# Minibinder replacements against a DUF4364 domain-containing protein

The target was a DUF4364 domain-containing protein from Eubacteriaceae.

Target sequence: MYFDSENILENKLIILYALDQFKVPVNKEQISQIVLENVQISYFDIQFLINSLLDDEFLYKMNDSDIDYFSISEKGRETLSLFSDRIPLFIKEILDIFIRQNKDKVLRQVKNLATYKLTGDGEFDVSLRLMENDVSLISISLNVPSKTQAKYICSNWESKGQNIYTDIIDSLIKE

Starting binder sequence: KELTADEEMRLAGLLAKEFKKFLKKNGFKWSSDNNASYYLDKFTEEQREELEEVFKKAYEKYLEQ

In silico complex, binder last:
């Protein structure tokens, strides 16, 4: 059984249901994770639907530490309560199981941060950080001779940072 | 005539607001833990007929916008 863009109303209700069951505010990436793991909707469609729900006040937004978090509004809960039977039962069951088993995993936030700046010597200082739940797991400072190298390192950090961290830790604690 | 998905969702929100008002008017306590069927099963036939008229009027008013 498929869900596609023709089921826009149903997908809006599914997003509301997921947020109602999750109980705590989440950012857009966390909403996307909850929905994409369980429902065949494109990432682009999810972002569009979240914005639509926010614009019509079925969701509300709050900001904490420069990150936007979303929760179902009272209007959203009222609407979901009246129309939740429009959501297929198996979708609700799959979401309930996923949320119960994975809530802590979804709430864990990992960020790969990378910046560079020009130094007085004409070279570049590269700063790399891996954050988990606002805790810095590792910070790396590098001096590199060119902007091209600095950009390349920063770009690779976004995709490779977690693996690099693991390799460093394994090397340091392995006997 | 034919509503867009956004218009259908906005209408759904309006109907939910009217349903909550109807519950309070008729002595029911609304809770997000209960779906509509929980309340509808407890309505008298007169209450169901009145609710249908409430929804019809809300729909007609929405279309006038």
């Amino acid at each position: 059984m498929y869900f596609d863009s023709e089921n826009i109303l149903e997908n809006k209700l599914i997003i509301l249901y997921a947020l109602d069951q999750f109980k705590v505010p989440v950012n857009k990436e966390q909403i996307s994770q909850i929905v994409l793991e369980n429902v065949q909707i494109s990432y682009f469609d999810i972002q569009f639907l979240i914005n639509s729900l926010l614009d019509d006040e079925f969701l509300y937004k709050m900001n904490d530490s420069d990150i936007d978090y979303f929760s179902i509004s009272e209007k959203g809960r009222e609407t979901l309560s009246l129309f939740s039977d429009r959501i297929p039962l198996f979708i609700k069951e799959i979401l309930d199981i996923f949320i119960r088993q994975n809530k802590d995993k979804v709430l864990r936030q990992v960020k790969n941060l990378a910046t560079y700046k020009l130094t007085g010597d004409g070279e570049f200082d590269v700063s790399l950080r891996l954050m988990e739940n606002d805790v810095s797991l590792i910070s790396i400072s590098l001096n590199v001779p060119s902007k091209t190298q600095a950009k390349y390192i920063c770009s690779n950090w976004e995709s490779k940072g977690q693996n690099i961290y693991t390799d460093i830790i394994d090397s340091l604690i392995k006997e | 005539k034919e509503l867009t998905a956004d218009e259908e969702m906005r209408l759904a929100g309006l109907l939910a607001k009217e349903f909550k008002k109807f519950l309070k008017k008729n002595g029911f306590k609304w809770s997000s833990d209960n779906n509509a069927s929980y309340y509808l099963d407890k309505f008298t036939e007169e209450q169901r007929e009145e609710l249908e008229e409430v929804f019809k009027k809300a729909y007609e008013k929405y279309l006038e916008q």

All structures and binding outcomes here were predicted computationally, and none was measured experimentally.

## 1. F19M, S32A, F55G

Together, F19M, S32A and F55G were predicted to impair binding greatly. In the binder's first helix, Met19 still met target Leu82, as Phe19 had, while Gly55 in the third helix gave up a marginal contact there. Loop residue 32 traded packing on target Arg77 for a backbone hydrogen bond to Ser81. Binder Ala16 lost Leu82 and Ala36 lost its bond to Ser81, suggesting a loosened fit.

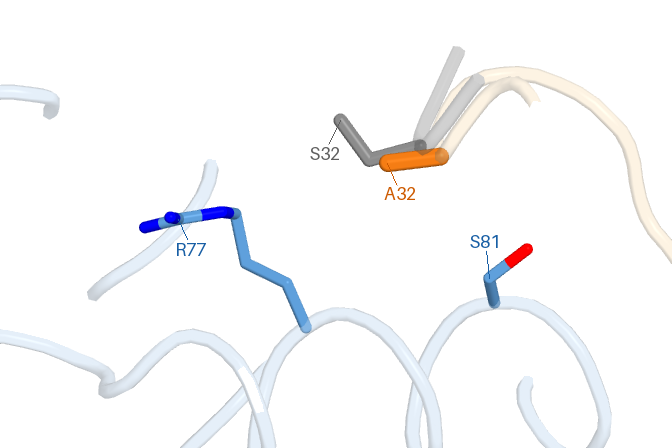
S32A beside target Arg77 and Ser81, with the old side chain gray, the new one orange and target residues blue. Dashes in these pictures mark polar contacts in a single prediction; only those that persist from model to model count as bonds in the text.

## 2. D6N, E8A

The D6N, E8A mutant came out behind the starting design in the prediction. In the binder's first helix, Asp6 had formed a salt bridge with target Lys12 and a hydrogen bond to Ser52. Neutral Asn6 hydrogen-bonded to both but could not pair charges, a plausible cost. Residue 8 only grazed target Leu9 before and after.

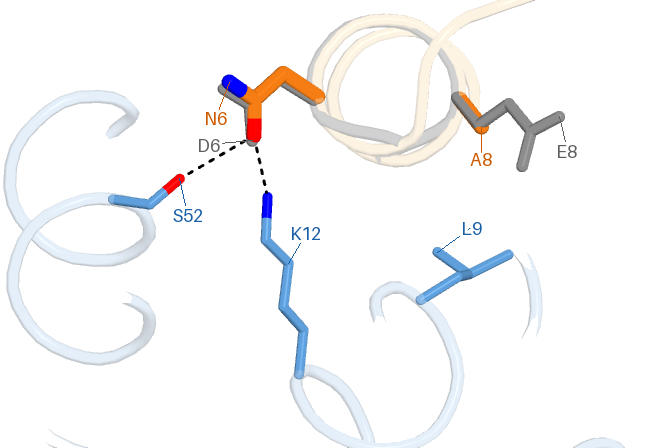
D6N and E8A with target Leu9, Lys12 and Ser52.

## 3. E8S, R10A, A12V

Combining E8S, R10A and A12V in the first helix put the mutant far behind in the prediction. It could not be placed reliably on the target. Binder Arg10 had packed against target Asp56 and formed a salt bridge that alanine cannot make, and Ala12 had rested on target Phe83. No replacement could be singled out.

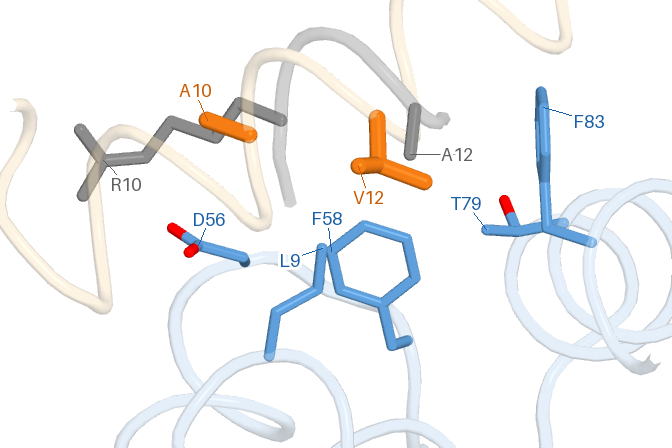
A12V and R10A with target Leu9, Asp56, Phe58, Thr79 and Phe83.

## 4. A16E, F55Y

A16E with F55Y was predicted to impair binding severely, and the binding position became uncertain. Binder Ala16, in the first helix, had nestled against target Glu78, Thr79 and Leu82, whereas Phe55 was peripheral. Glutamate may have crowded this spot and repelled Glu78.

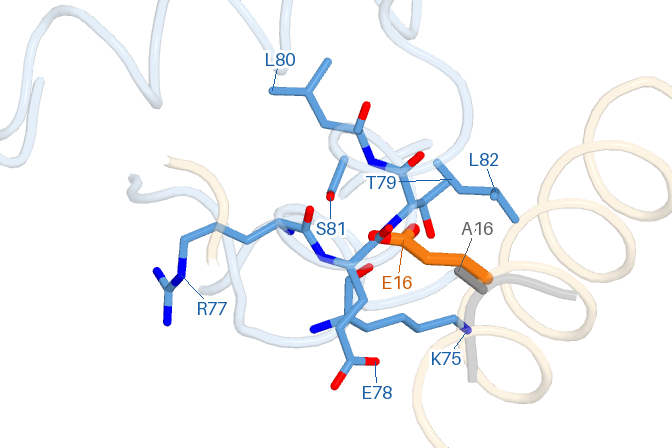
A16E, overlaid on the earlier design's pose, with target residues including Glu78, Thr79 and Leu82.

## 5. K20R, F55Y

The pair K20R and F55Y came out behind in the prediction. Arg20, in the binder's first helix, preserved lysine's salt bridges to target Glu74 and Glu78. However, binder Tyr55 made no lasting contact and Trp30 lost its packing on Glu74. Keeping the charge was thus not enough in this combination.

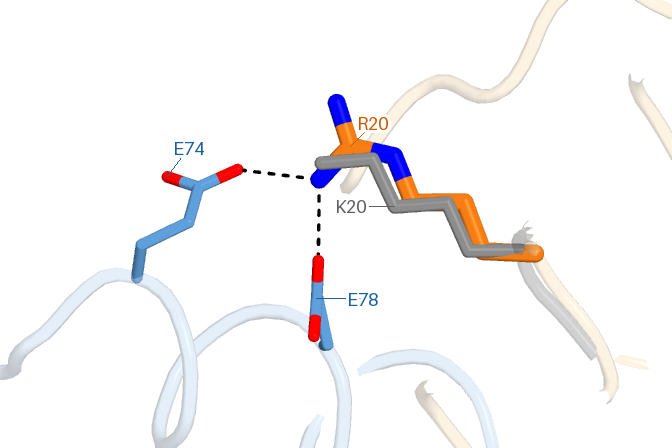
K20R with target Glu74 and Glu78.

## 6. F19V

F19V alone was predicted to impair binding greatly. Binder Phe19 had packed on target Leu82, and the mutant had no dependable docked position. Short, branched valine probably could not replace the ring's packing, and it is also less suited to a helix.

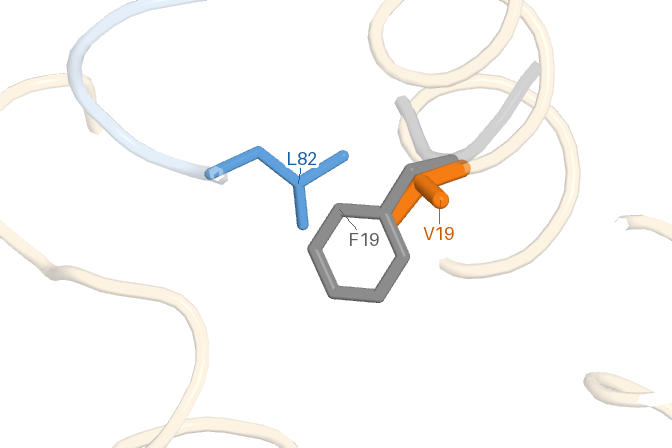
F19V with target Leu82.

## 7. E8L, R10W, L15M

With E8L, R10W and L15M, the binder fell far behind in the prediction. Its placement was too uncertain to assign contacts. Tryptophan removed the charge that binder Arg10 had offered target Asp56, and methionine replaced the first-helix leucine lying on target Phe83. Either could have contributed, as could Leu8.

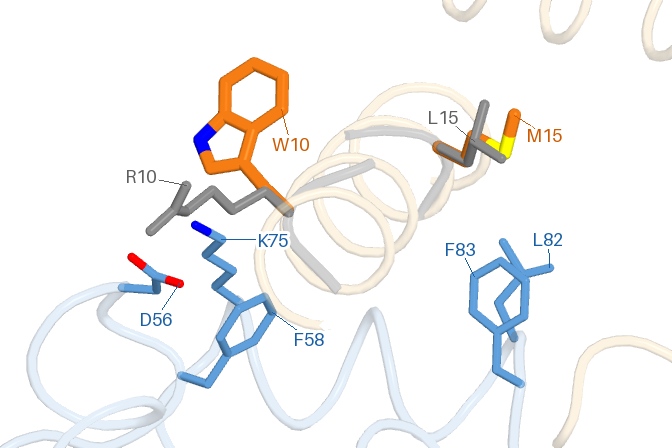
R10W and L15M with target Asp56, Phe58, Lys75, Leu82 and Phe83.

## 8. L15H

The single replacement L15H was predicted to impair binding sharply. Binder His15 still packed on target Phe83, so a lost contact did not explain the result. A polar ring was probably a poor substitute for leucine on this hydrophobic surface.

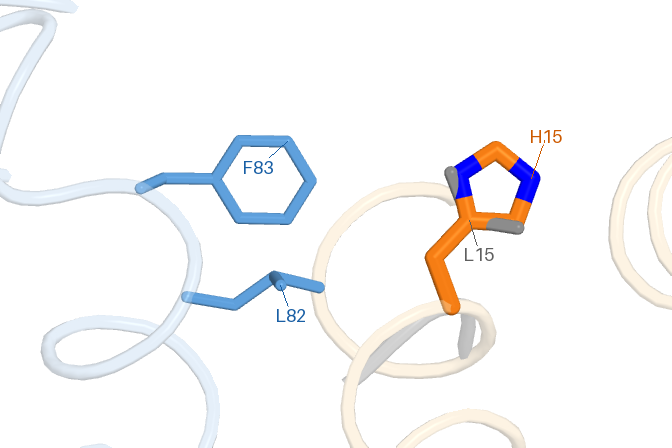
L15H with target Leu82 and Phe83.

## 9. N35E

The single replacement N35E was predicted to improve binding. Asn35, in the binder's loop, had only brushed target Ser81 and Asp85. Glu35 packed against and hydrogen-bonded to target Ser84 and formed a salt bridge with Lys92, probably helped by its extra length and negative charge. This mutant became the best design so far.

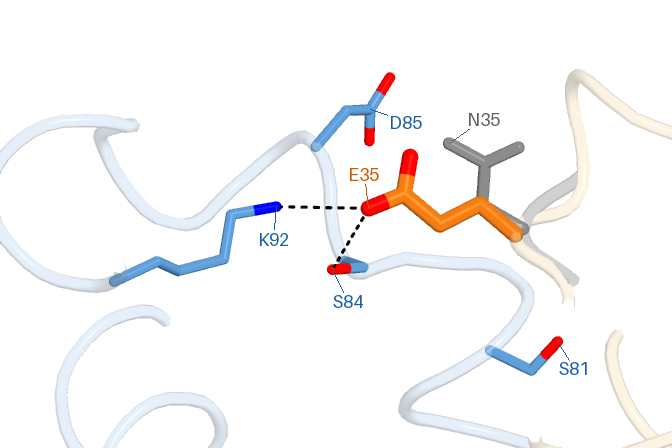
N35E with target Ser81, Ser84, Asp85 and Lys92.

## 10. D6N, E8V, S31M

Adding D6N, E8V and S31M left the mutant far behind the best design so far in the prediction. Binder Asn6 relieved a like-charge approach to target Asp56 but again sacrificed the Lys12 salt bridge. Binder Val8 and Ala5 gained packing on target Leu9 and Ser5, respectively, while Met9 lost Leu13 and loop residue 31 lost its faint touch on Ser81. The gains apparently did not offset the losses.

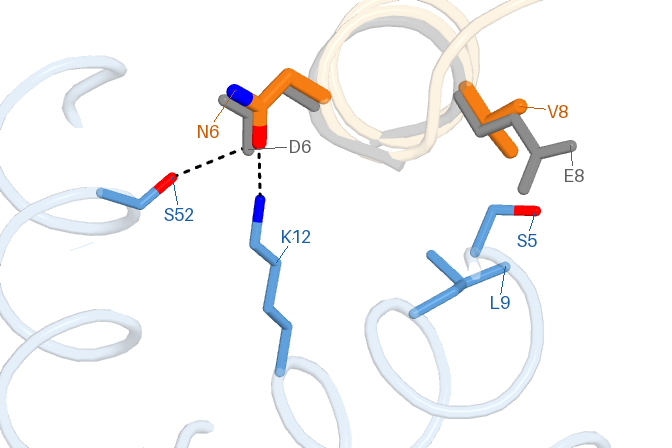
D6N and E8V with target Ser5, Leu9, Lys12 and Ser52.

## 11. L15F, F19P, A36F

L15F, F19P and A36F together were predicted to impair binding greatly, leaving no credible arrangement of the complex. The original binder residues had covered target Leu82 and Phe83, with Ala36 in the second helix also bonding backbone to backbone with Ser81. Proline may have disrupted the first helix, and the new rings may have been too bulky.

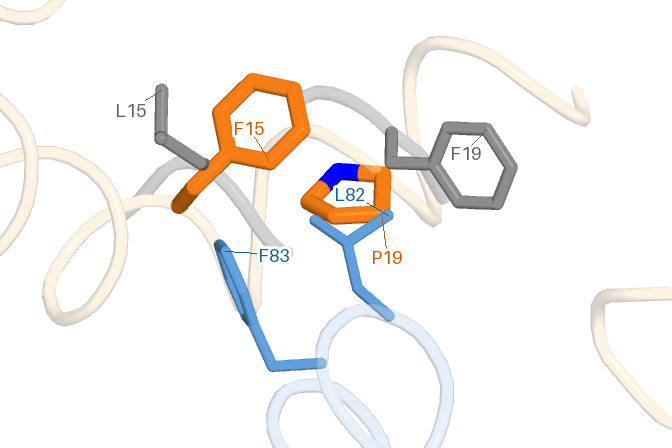
L15F and F19P, overlaid on the earlier design's pose, with target Leu82 and Phe83.

## 12. R10H, A16K

The R10H, A16K mutant came out far behind in the prediction. Its position on the target was unresolved. Mostly neutral histidine would poorly reproduce binder Arg10's salt bridge to target Asp56. Lysine, like glutamate earlier, may have been too large for binder position 16, despite a charge complementary to target Glu78.

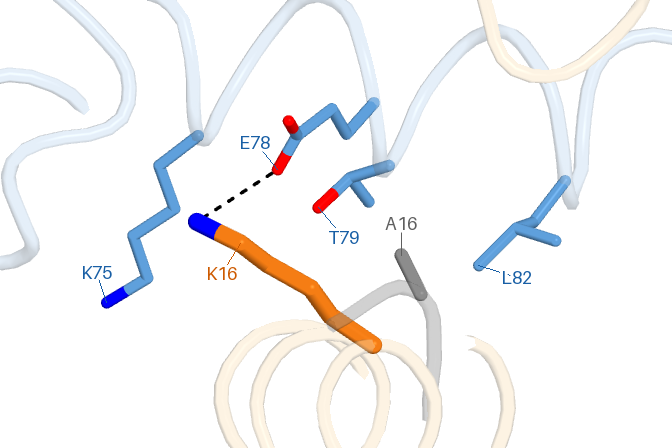
A16K with target Lys75, Glu78, Thr79 and Leu82.

## 13. A5R, K17Y, E35Q

A5R, K17Y and E35Q were jointly predicted to impair binding greatly. Binder Arg5 kept alanine's packing on target Ile8, but residue 17 lost a marginal contact with Glu78 and Met9 lost Leu13. Binder Gln35 merely skimmed target Ser84 and Lys92, without Glu35's hydrogen bond or salt bridge. This suggested that charge mattered at position 35, although the replacement was not isolated.

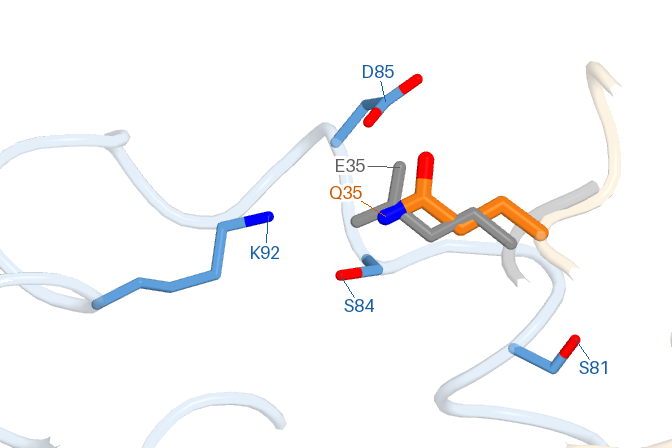
E35Q with target Ser81, Ser84, Asp85 and Lys92.

## 14. A16M, S32N

Pairing A16M with S32N put the binder far behind in the prediction, without a trustworthy docked structure. Binder Ser32 had packed on target Arg77, and Ala16 on Glu78, Thr79 and Leu82. Acidic, basic and now hydrophobic replacements at position 16 had all fared poorly, pointing to limited room, though each came with another change.

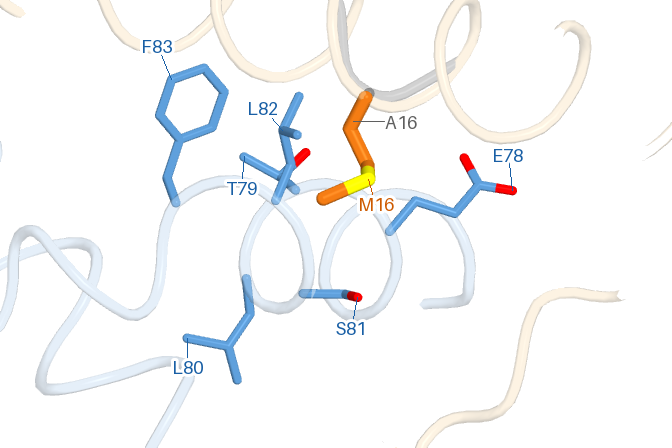
A16M, overlaid on the earlier design's pose, with target residues including Glu78, Thr79 and Leu82.

## 15. A12M, W30Y

The A12M, W30Y mutant came out ahead in the prediction. Binder Ala12 had reached only target Phe83, whereas Met12 also packed on Leu9 and Leu13, plausibly filling spare hydrophobic space. In the loop, Tyr30 kept tryptophan's packing on target Glu78, lost Glu74 and added a hydrogen bond to Ser81.

Elsewhere, binder Glu8 gained packing on target Leu9 and a salt bridge to Arg86, and Ala5 met Ser5. Binder Ala16 lost Leu82, and Asn34 and Glu35 lost their hydrogen bonds to Ser81 and Ser84, respectively. Both replacements were carried forward, their separate contributions unknown.

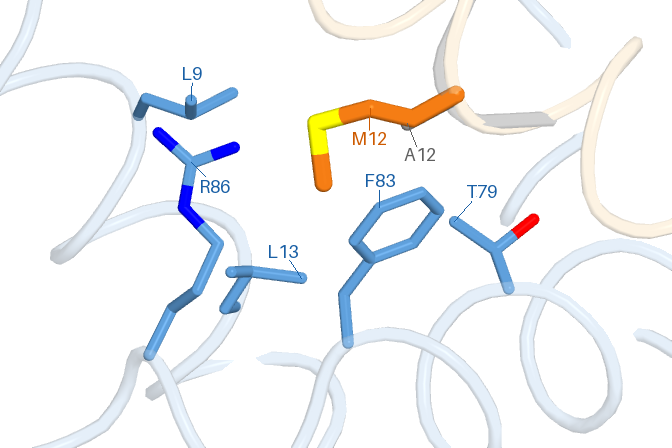
A12M with target Leu9, Leu13, Thr79, Phe83 and Arg86.

## 16. M9F, K17R, Y59S

M9F, K17R and Y59S together were predicted to improve binding over the best design so far. In the first helix, Phe9 retained methionine's contacts with target Leu9, Lys12, Leu13 and Phe58 and added Leu16, Leu53 and Thr79. Binder Ala16 regained Leu82, while the Ala5 contact with Ser5 and the Glu8 salt bridge disappeared. Binder residues 17 and 59 had no persistent target contact before or after. The ring may have filled a largely hydrophobic pocket more fully, but it was not tested alone. All three replacements were kept.

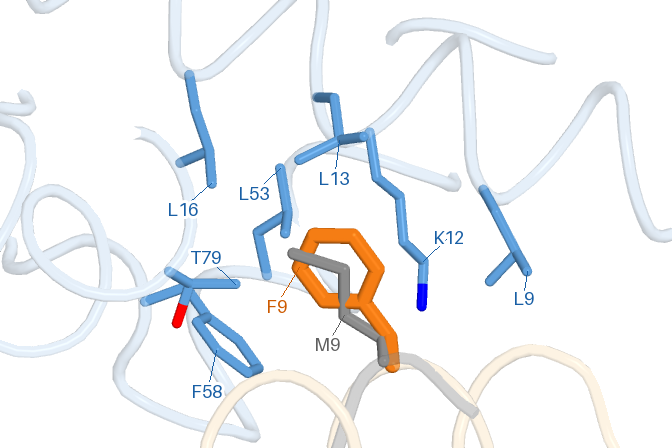
M9F with target Leu9, Lys12, Leu13, Leu16, Leu53, Phe58 and Thr79.

## 17. L14V, N34I, S37N

L14V, N34I and S37N left predicted binding essentially unchanged. Binder residue 14 stayed clear of the target. Ile34 restored the loop's backbone hydrogen bond to target Ser81, and Asn37 in the second helix added a hydrogen bond to Asp85. The contacts did not explain the lack of gain, and these replacements were not kept.

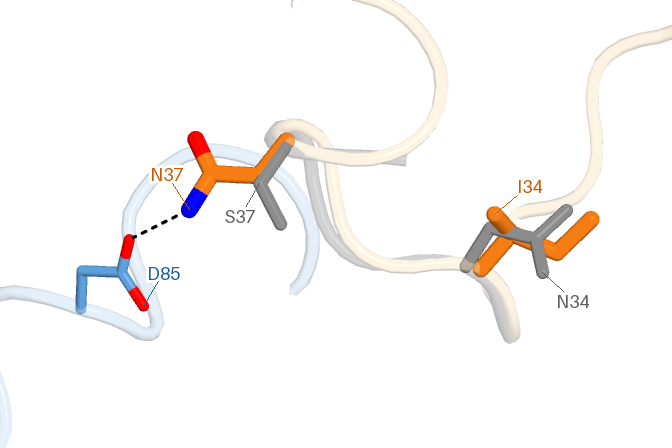
N34I and S37N with target Asp85.

## Final design and target preferences

The best design overall was mutant 16, carrying M9F, A12M, K17R, W30Y, N35E and Y59S. It came out far ahead of the starting design in the prediction, with a confidently modelled interface.

Final binder sequence: KELTADEEFRLMGLLAREFKKFLKKNGFKYSSDNEASYYLDKFTEEQREELEEVFKKASEKYLEQ

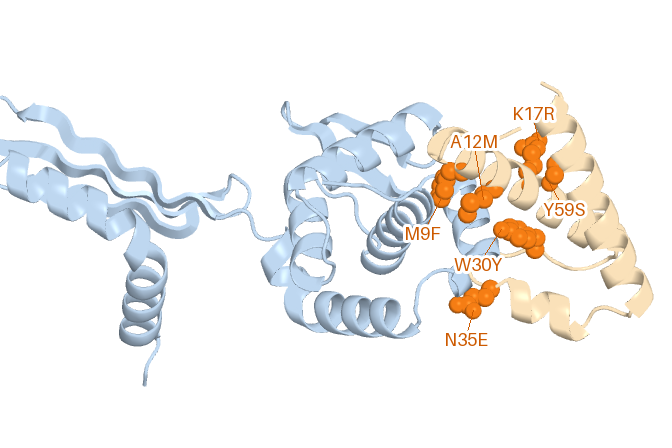
The final complex, with the target pale blue, the binder pale orange and side chains that differ from the start as orange spheres.

The predictions favored a hydrophobic face on the binder's first helix. Phe9 occupied the pocket around target Leu13, Leu16 and Phe58, Met12 spanned Leu9, Leu13 and Phe83, Leu15 covered Phe83, and Phe19 covered Leu82. Position 16 appeared to need a side chain as small as alanine.

Around this core, the favored designs had complementary charges: binder Asp6 to target Lys12, Arg10 to Asp56, Lys20 to Glu74 and Glu78, Asp33 to Arg77, and Glu35 to Lys92. Binder Tyr30 and the Ala36 backbone hydrogen-bonded to target Ser81, and Ser32 to Arg77.

The predictions argued most directly against histidine at binder position 15 and valine at 19, and for glutamate over asparagine at 35. Grouped replacements also cautioned against enlarging Ala16 or removing the charges at 6, 10 and 35.